# A minibinder against a helical face of endoribonuclease L-PSP

The binder covers a surface formed mainly by helices and adjoining loops on endoribonuclease L-PSP from Dacrymycetaceae. Hydrophobic side chains lie there among acidic and basic ones.

Target sequence: MSVKRITVAEAPTPVAPYSHAVAFNGTLYVSGQIPTVGKTGNIVEGGIREQVRESLTNLKVVLDGAGSGIDMVMKCNVYLKDMNDFNDMNDVYGEFFAEHKPARTAVQVARLPRDVMVEIECVAALKA

The starting design has 65 residues and meets this surface with two helices.

Starting sequence: MTEREEFLRQYRKLSRELRRAIRDLEKALKDGKASKKELEKAIFLVRLHGRSLSYAIARYERSLQ

Modelled complex:
């Protein structure tokens, strides 16, 4: 078994030394997604709802491109700048995960890259 | 699993997601009582799943060369 490093052409281009995802032994580890728009890297305009949607959109792009999908996510970690945003985050999160509910951790952190309001990472299954 | 088989599986999954989103938007439009927030959400989901399917097709097209 070997570690496979995955780049997804449709996802935001990494500007640091990380892969979009790494696969090993049927498990996919997806890098944390901040709410960057397309390939430009600009942070999406708006508040927590817009940022959660964009981060989860980026996550879905990576999952789909890696041969996984929203329905194959096993664990999500949600990192919030402000826990007062939890309910608004949770509403948007449900747009993606209401049917296939992965395990979840949501925590407040001191600071996120680019001073964004949210970052989301996940671990997902791959089809054998 | 072959590249073709993997594409077909993903195509079917993403198509189902898109069809559900389309149905939900049509229902919200016909309802007449859907809030602006509900309409914006439904529109977003159609656009999201449409883009996802389009990306999967493009990846497969590239593999055909």
């Amino acid at each position: 078994m070997s570690v496979k490093r995955i780049t997804v052409a449709e996802a935001p281009t990494p500007v640091a030394p990380y892969s979009h995802a790494v696969a090993f032994n049927g498990t996919l580890y997806v890098s944390g997604q901040i709410p960057t728009v397309g390939k430009t890297g600009n942070i999406v305009e708006g508040g927590i709802r817009e940022q959660v949607r964009e981060s989860l959109t980026n996550l879905k792009v990576v999952l789909d491109g890696a041969g996984s999908g929203i329905d194959m996510v096993m664990k999500c970690n949600v990192y919030l700048k402000d826990m007062n945003d939890f309910n608004d985050m949770n509403d948007v999160y449900g747009e993606f995960f209401a049917e296939h509910k992965p395990a979840r951790t949501a925590v407040q952190v001191a600071r996120l890259p680019r001073d964004v309001m949210v970052e989301i990472e996940c671990v997902a299954a791959l089809k054998a | 699993m072959t590249e073709r088989e993997e594409f077909l599986r993903q195509y079917r999954k993403l198509s189902r997601e898109l069809r559900r989103a389309i149905r939900d938007l049509e229902k919200a439009l016909k309802d007449g009582k859907a809030s602006k927030k509900e309409l914006e959400k439904a529109i977003f989901l159609v656009r999201l799943h449409g883009r996802s399917l389009s990306y999967a097709i493009a990846r497969y097209e590239r593999s055909l060369q």

All structures and outcomes described here are computed predictions, untested by experiment.

## The middle of helix 2

The first variant carries Arg51Ser, and the predicted verdict is a greatly impaired binder. Arg51 only grazes target Thr57, yet with serine the binder cannot be placed reliably on the target. So slight a contact does not explain the loss, and arginine stays.

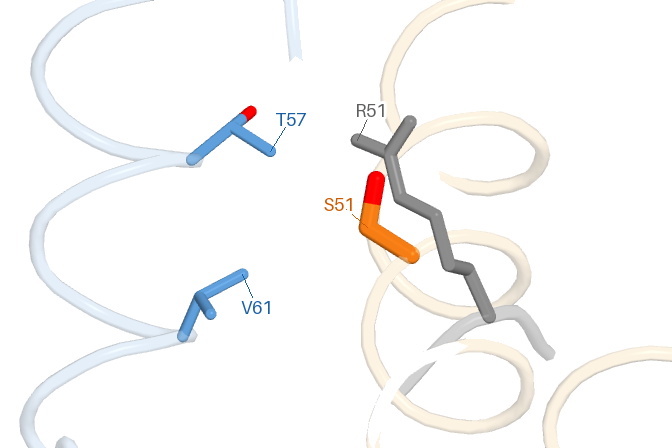
Arg51Ser near target Thr57 and Val61, with the old side chain gray, the new one orange and target residues blue. Only one of the repeated predictions is pictured each time, with dashes for its possible hydrogen bonds; the text follows the consensus of the predictions, so the two can differ.

Carrying Phe44Tyr and Ser52Gln, the binder is predicted to bind far more weakly than the best design so far. Phe44 rests against target Arg53 and Phe96, while Ser52 hydrogen-bonds to target Lys60. The variant has no dependable pose. A buried hydroxyl or a longer polar side chain might be responsible, and both edits are dropped.

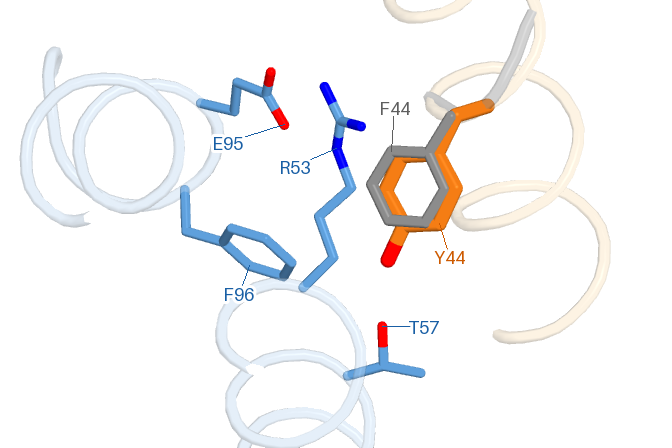
Phe44Tyr laid onto the earlier design's pose, with target Arg53, Thr57, Glu95 and Phe96.

Introducing Phe44Trp increases predicted affinity. Tryptophan keeps the contacts with target Arg53 and Phe96, reaches target Leu56 and Val92, and hydrogen-bonds to target Thr57. The larger ring probably fills this hydrophobic site more fully while its NH finds a polar partner. The edit is carried forward.

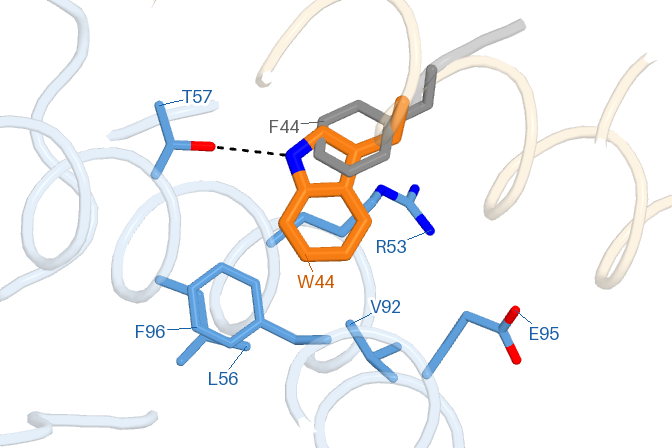
Phe44Trp among target Arg53, Leu56, Thr57, Val92 and Phe96.

## Helix 1 and the far end of helix 2

The next edit is Leu8Lys, in helix 1, and predicted binding is diminished by it. Neither side chain makes lasting contact with the target, so the contacts offer no explanation. Leucine, which may support the binder's own fold, is retained.

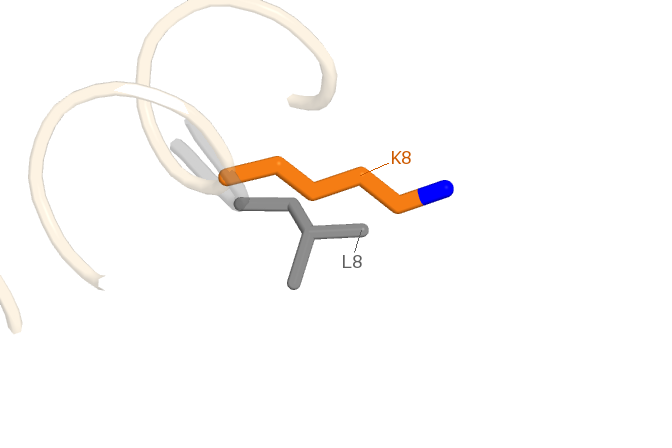
Leu8Lys, with no target residue close enough to be drawn.

For Glu17Ile with Tyr55Arg, the computed verdict is a severely impaired binder. Glu17 forms a salt bridge with target Lys60, though it also lies near target Asp71, and Tyr55 leans on target Glu10 and Val61. No reliable complex emerges after the edits. Either could be responsible, and neither is kept.

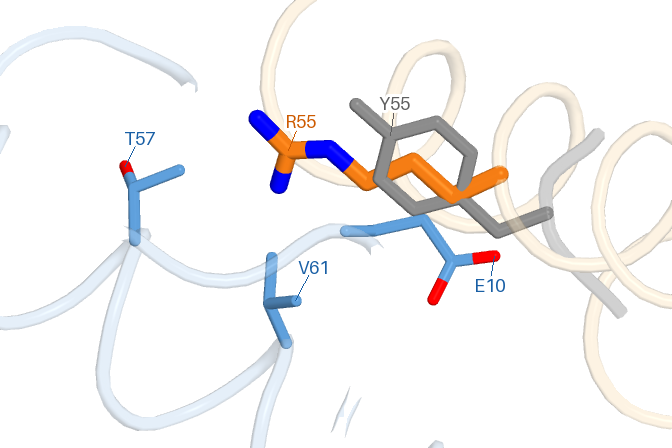
Tyr55Arg near target Glu10, Thr57 and Val61.

Carrying Arg62Leu, the binder falls far below the best design so far in predicted binding. Arg62 forms a salt bridge with Glu10 in a target loop, whereas leucine finds no steady partner. This suggests that the charge pair helps secure the end of helix 2, and Arg62 stays.

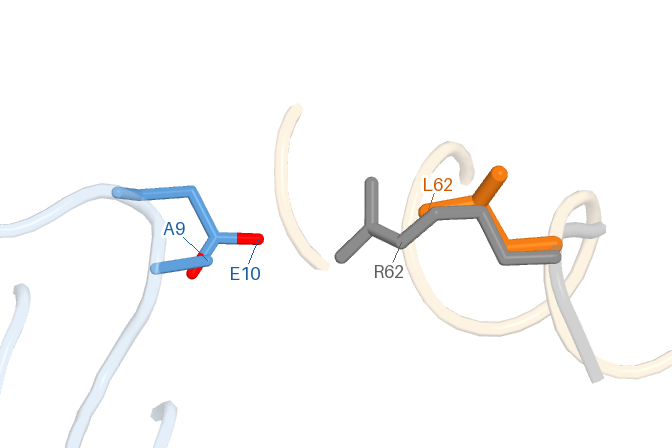
Arg62Leu beside target Ala9 and Glu10.

Introducing Arg59Lys and Arg62Tyr sharply decreases predicted affinity. Both arginines form salt bridges with target Glu10, and without them the binder's placement is uncertain. Lysine preserves a positive charge, but neither replacement has the guanidinium group that pairs so well with a carboxylate. Both arginines are retained.

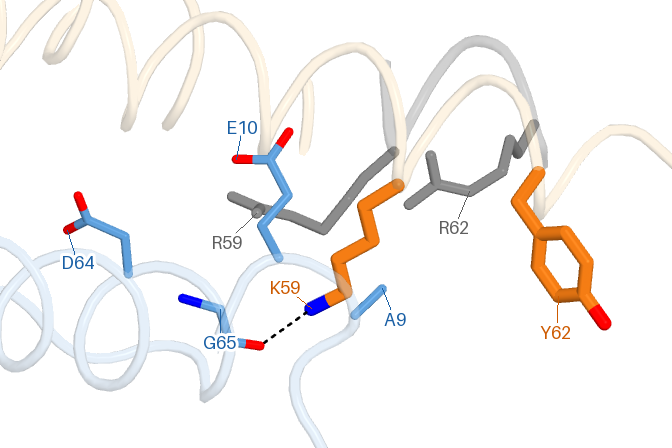
Arg59Lys and Arg62Tyr with target Ala9, Glu10, Asp64 and Gly65.

## The first turns of helix 2

Here Glu40Leu and Lys41Glu are examined together, and predicted binding is essentially unaffected. Leu40 loses a faint contact with target Arg53. Position 41 trades a salt bridge with target Asp91 for one with target Arg49 and touches target Val92, but brings negative charge near target Glu95. Gains and losses may cancel, and the pair is not adopted.

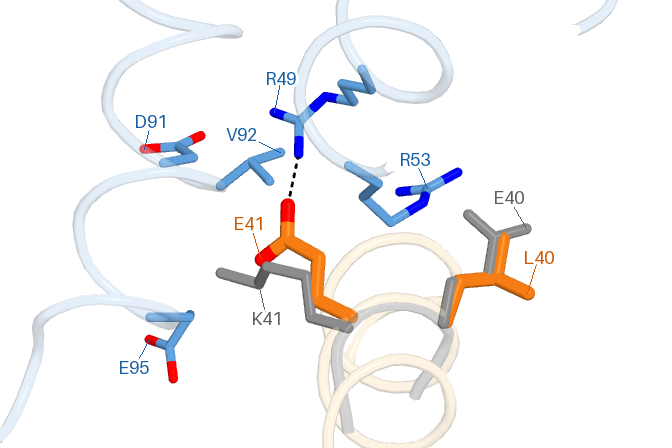
Glu40Leu and Lys41Glu with target Arg49, Arg53, Asp91, Val92 and Glu95.

For Lys37Asp with Leu45Tyr, the predicted verdict is an impaired binder. Asp37 removes a positive charge from beside target Arg49 but also loses contact with it. Leu45 sits against target Glu95, whereas tyrosine only brushes that residue and target Phe96. Looser packing may outweigh the relief of repulsion, and both edits are dropped.

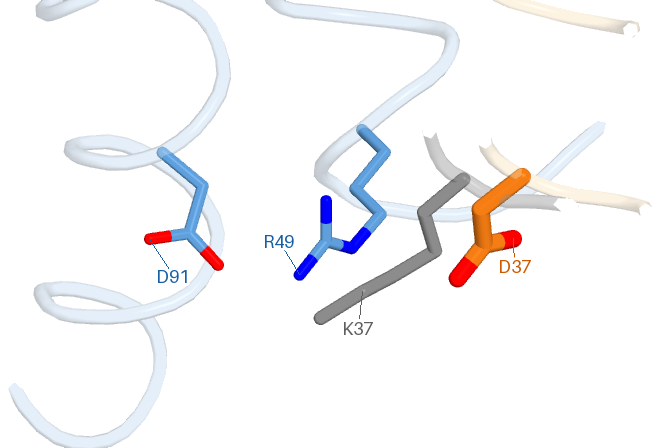
Lys37Asp near target Arg49 and Asp91.

Carrying Leu45Ile and Arg51Asn, the binder is modelled as weaker than the best design so far. Ile45 loses the contact with target Glu95, and Asn51 the light touch on target Thr57. As in the previous variant, the salt bridge from binder Glu17 to target Lys60 also disappears, which may contribute. Neither edit is kept.

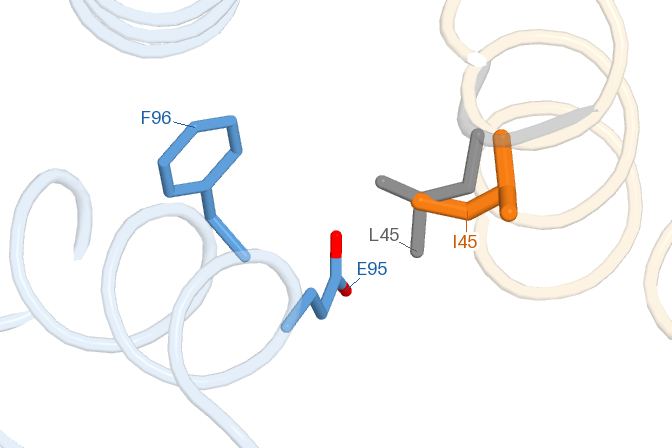
Leu45Ile beside target Glu95 and Phe96.

Introducing Glu40Arg decreases predicted affinity. Both side chains merely skim target Arg53, but the edit puts positive charge beside that arginine, and binder Lys41 loses its salt bridge with target Asp91. Repulsion is a plausible cause, and Glu40 stays.

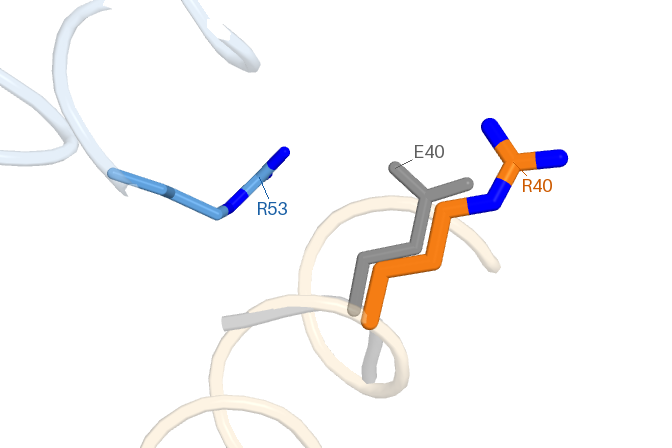
Glu40Arg beside target Arg53.

## The target's loops and the helices between them

Arg9Tyr and Tyr55Asn are examined next, and predicted binding is enhanced. Arg9 holds a like charge near target Lys127, whereas Tyr9 lies against that lysine, as binder Met1 now does too. Asn55 keeps contact with target Glu10 but gives up target Val61. Relief of repulsion may help, although the edits' effects cannot be separated. Both are carried forward.

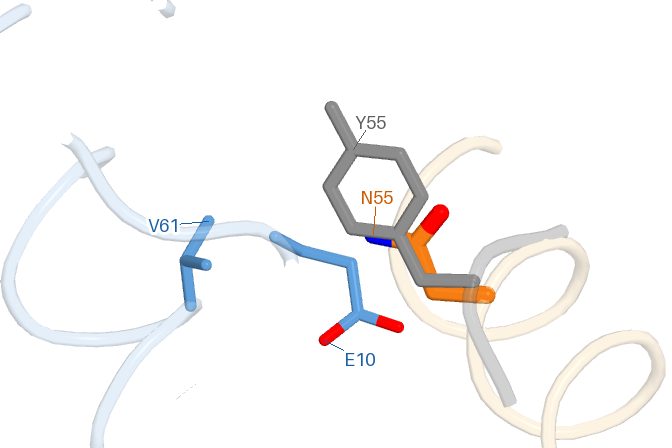
Tyr55Asn with target Glu10 and Val61.

For Tyr9Glu with Trp44Phe, the computed verdict is an impaired binder. Glu9 still touches target Lys127, without forming a salt bridge. Phe44 loses the packing against target Leu56 and Val92 and the hydrogen bond to target Thr57. This agrees with the earlier gain from tryptophan, though Glu9 may share the blame. Both edits are dropped.

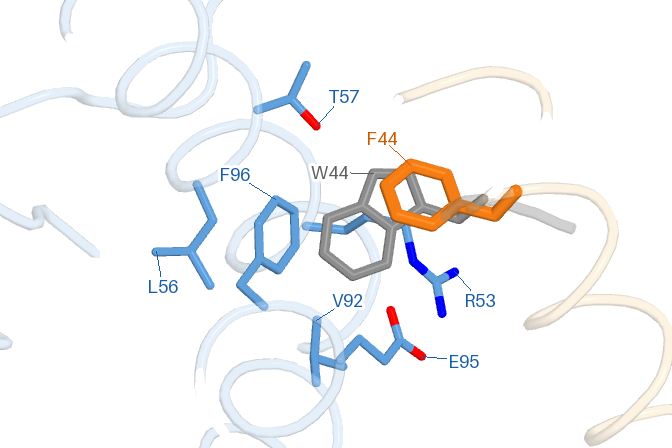
Trp44Phe among target Arg53, Leu56, Thr57, Val92 and Phe96.

Carrying Lys13Arg and Leu14Glu, the binder roughly matches the best design so far in predicted binding. Arg13 keeps lysine's salt bridge with target Asp71 and adds one with target Asp64, but sits near target Lys60 and Lys127. Position 14, previously in marginal contact, pairs with target Lys60 in place of binder Glu17 and lies near target Asp64. New attractions seem offset by new repulsions, and the pair is not adopted.

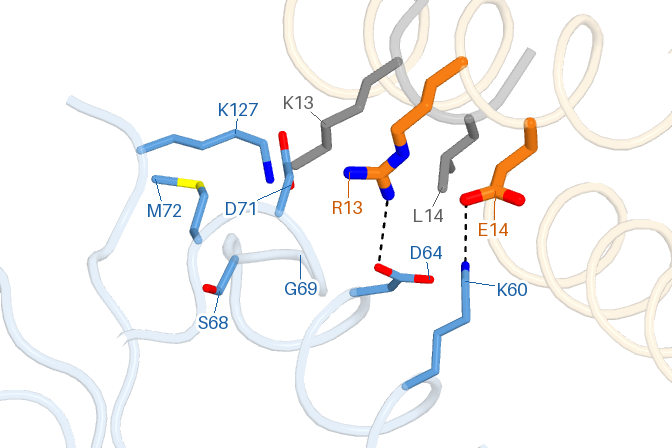
Lys13Arg and Leu14Glu with target Lys60, Asp64, Ser68, Asp71 and Lys127.

Introducing Glu17Tyr and Glu40Gln greatly decreases predicted affinity. Tyr17 stays against target Ile70 and hydrogen-bonds to target His100, but forfeits the salt bridge with target Lys60. Gln40, like glutamate, hardly reaches target Arg53. The lost bridge is a plausible cause, though it is not isolated here. Both glutamates stay.

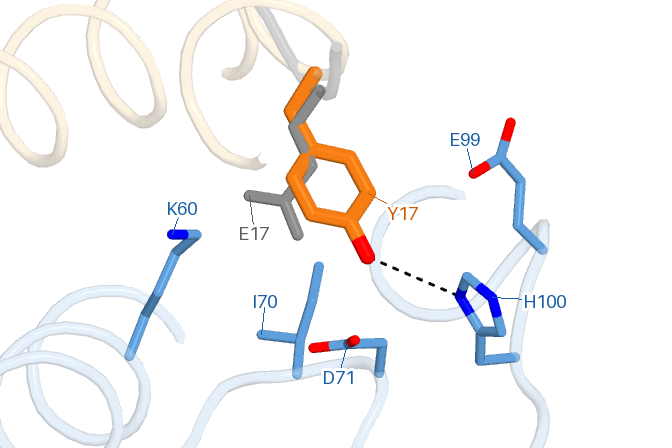
Glu17Tyr with target Lys60, Ile70, Asp71 and His100.

With Gln10Arg, predicted binding is about the same. Glutamine scarcely meets target Gly67 and Ser68, while arginine hydrogen-bonds to the backbone of both. Binder Lys13 loses its own bond to target Ser68, so one interaction may simply replace another. The edit is not adopted.

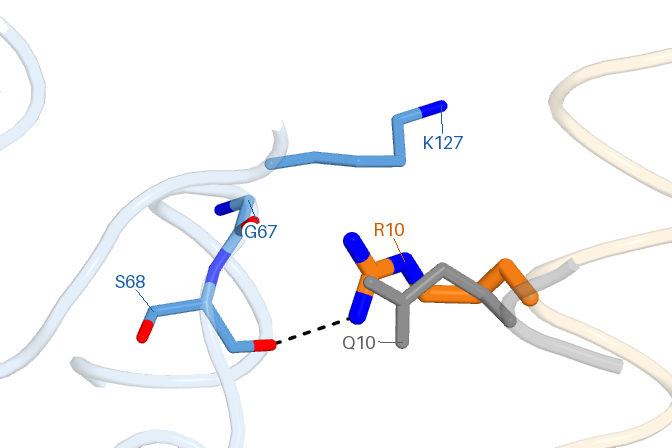
Gln10Arg near target Gly67, Ser68 and Lys127.

## The charged flanks of the interface

For Glu38Asp with Lys41Gly, the predicted verdict is an improved binder. Position 38 has no lasting target contact before or after. Lys41 forms a salt bridge with target Asp91 but lies near target Arg49, whereas glycine only grazes target Arg53 and Glu95. Less repulsion might help, but the contacts do not clearly explain the gain or assign it to either edit. Both are carried forward.

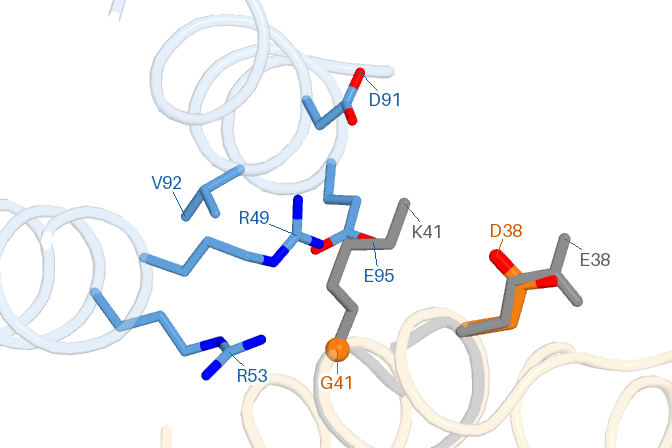
Glu38Asp and Lys41Gly with target Arg49, Arg53, Asp91 and Glu95.

Carrying Lys13Arg and His49Tyr, the binder is expected to bind far more weakly than the best design so far. Lys13 engages target Asp71 and the backbone of target Ser68, and binder His49 rests on target Lys60. The variant cannot be positioned with confidence. Arg13 was tolerated alongside Glu14, so suspicion falls on the bulkier Tyr49, unless arginine needs that acidic neighbor. Neither edit is kept.

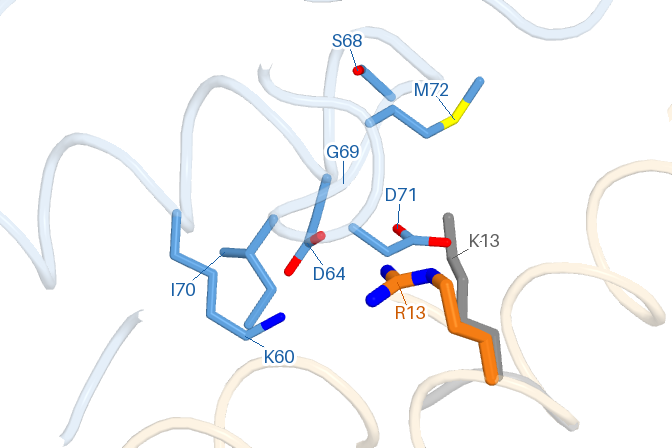
Lys13Arg laid onto the earlier design's pose, with target Lys60, Asp64, Ser68 and Asp71.

## The whole interface

The best design overall combines Arg9Tyr, Glu38Asp, Lys41Gly, Phe44Trp and Tyr55Asn. It has a confidently modelled interface and is predicted to bind far better than the starting design.

Final sequence: MTEREEFLYQYRKLSRELRRAIRDLEKALKDGKASKKDLEGAIWLVRLHGRSLSNAIARYERSLQ

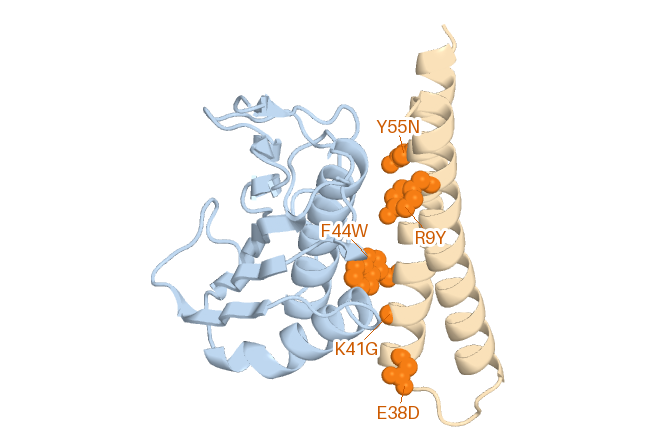
The final complex, with the target pale blue, the binder pale orange and side chains that differ from the start as orange spheres.

At the center, the predictions favor tryptophan at binder position 44, reaching target Leu56, Val92 and Phe96 and hydrogen-bonding to target Thr57. Binder Leu45 and Leu48 complete the packing around target Phe96. Around this core they favor complementary charges: binder Arg59 and Arg62 for target Glu10, binder Glu17 for target Lys60, and binder Lys13 for target Asp71. Binder Arg20 pairs with target Glu99, though no variant tests it. Uncharged residues at binder positions 9 and 41, near target Lys127 and Arg49, also appear suitable, on the evidence of paired edits.

The predictions argue against replacing binder Leu8 with lysine, shortening Arg51 or placing arginine at position 40, although these residues have little or no contact with the target. They also caution against removing the charge at binder position 17 or 62, since every variant that does so is predicted to bind far more weakly.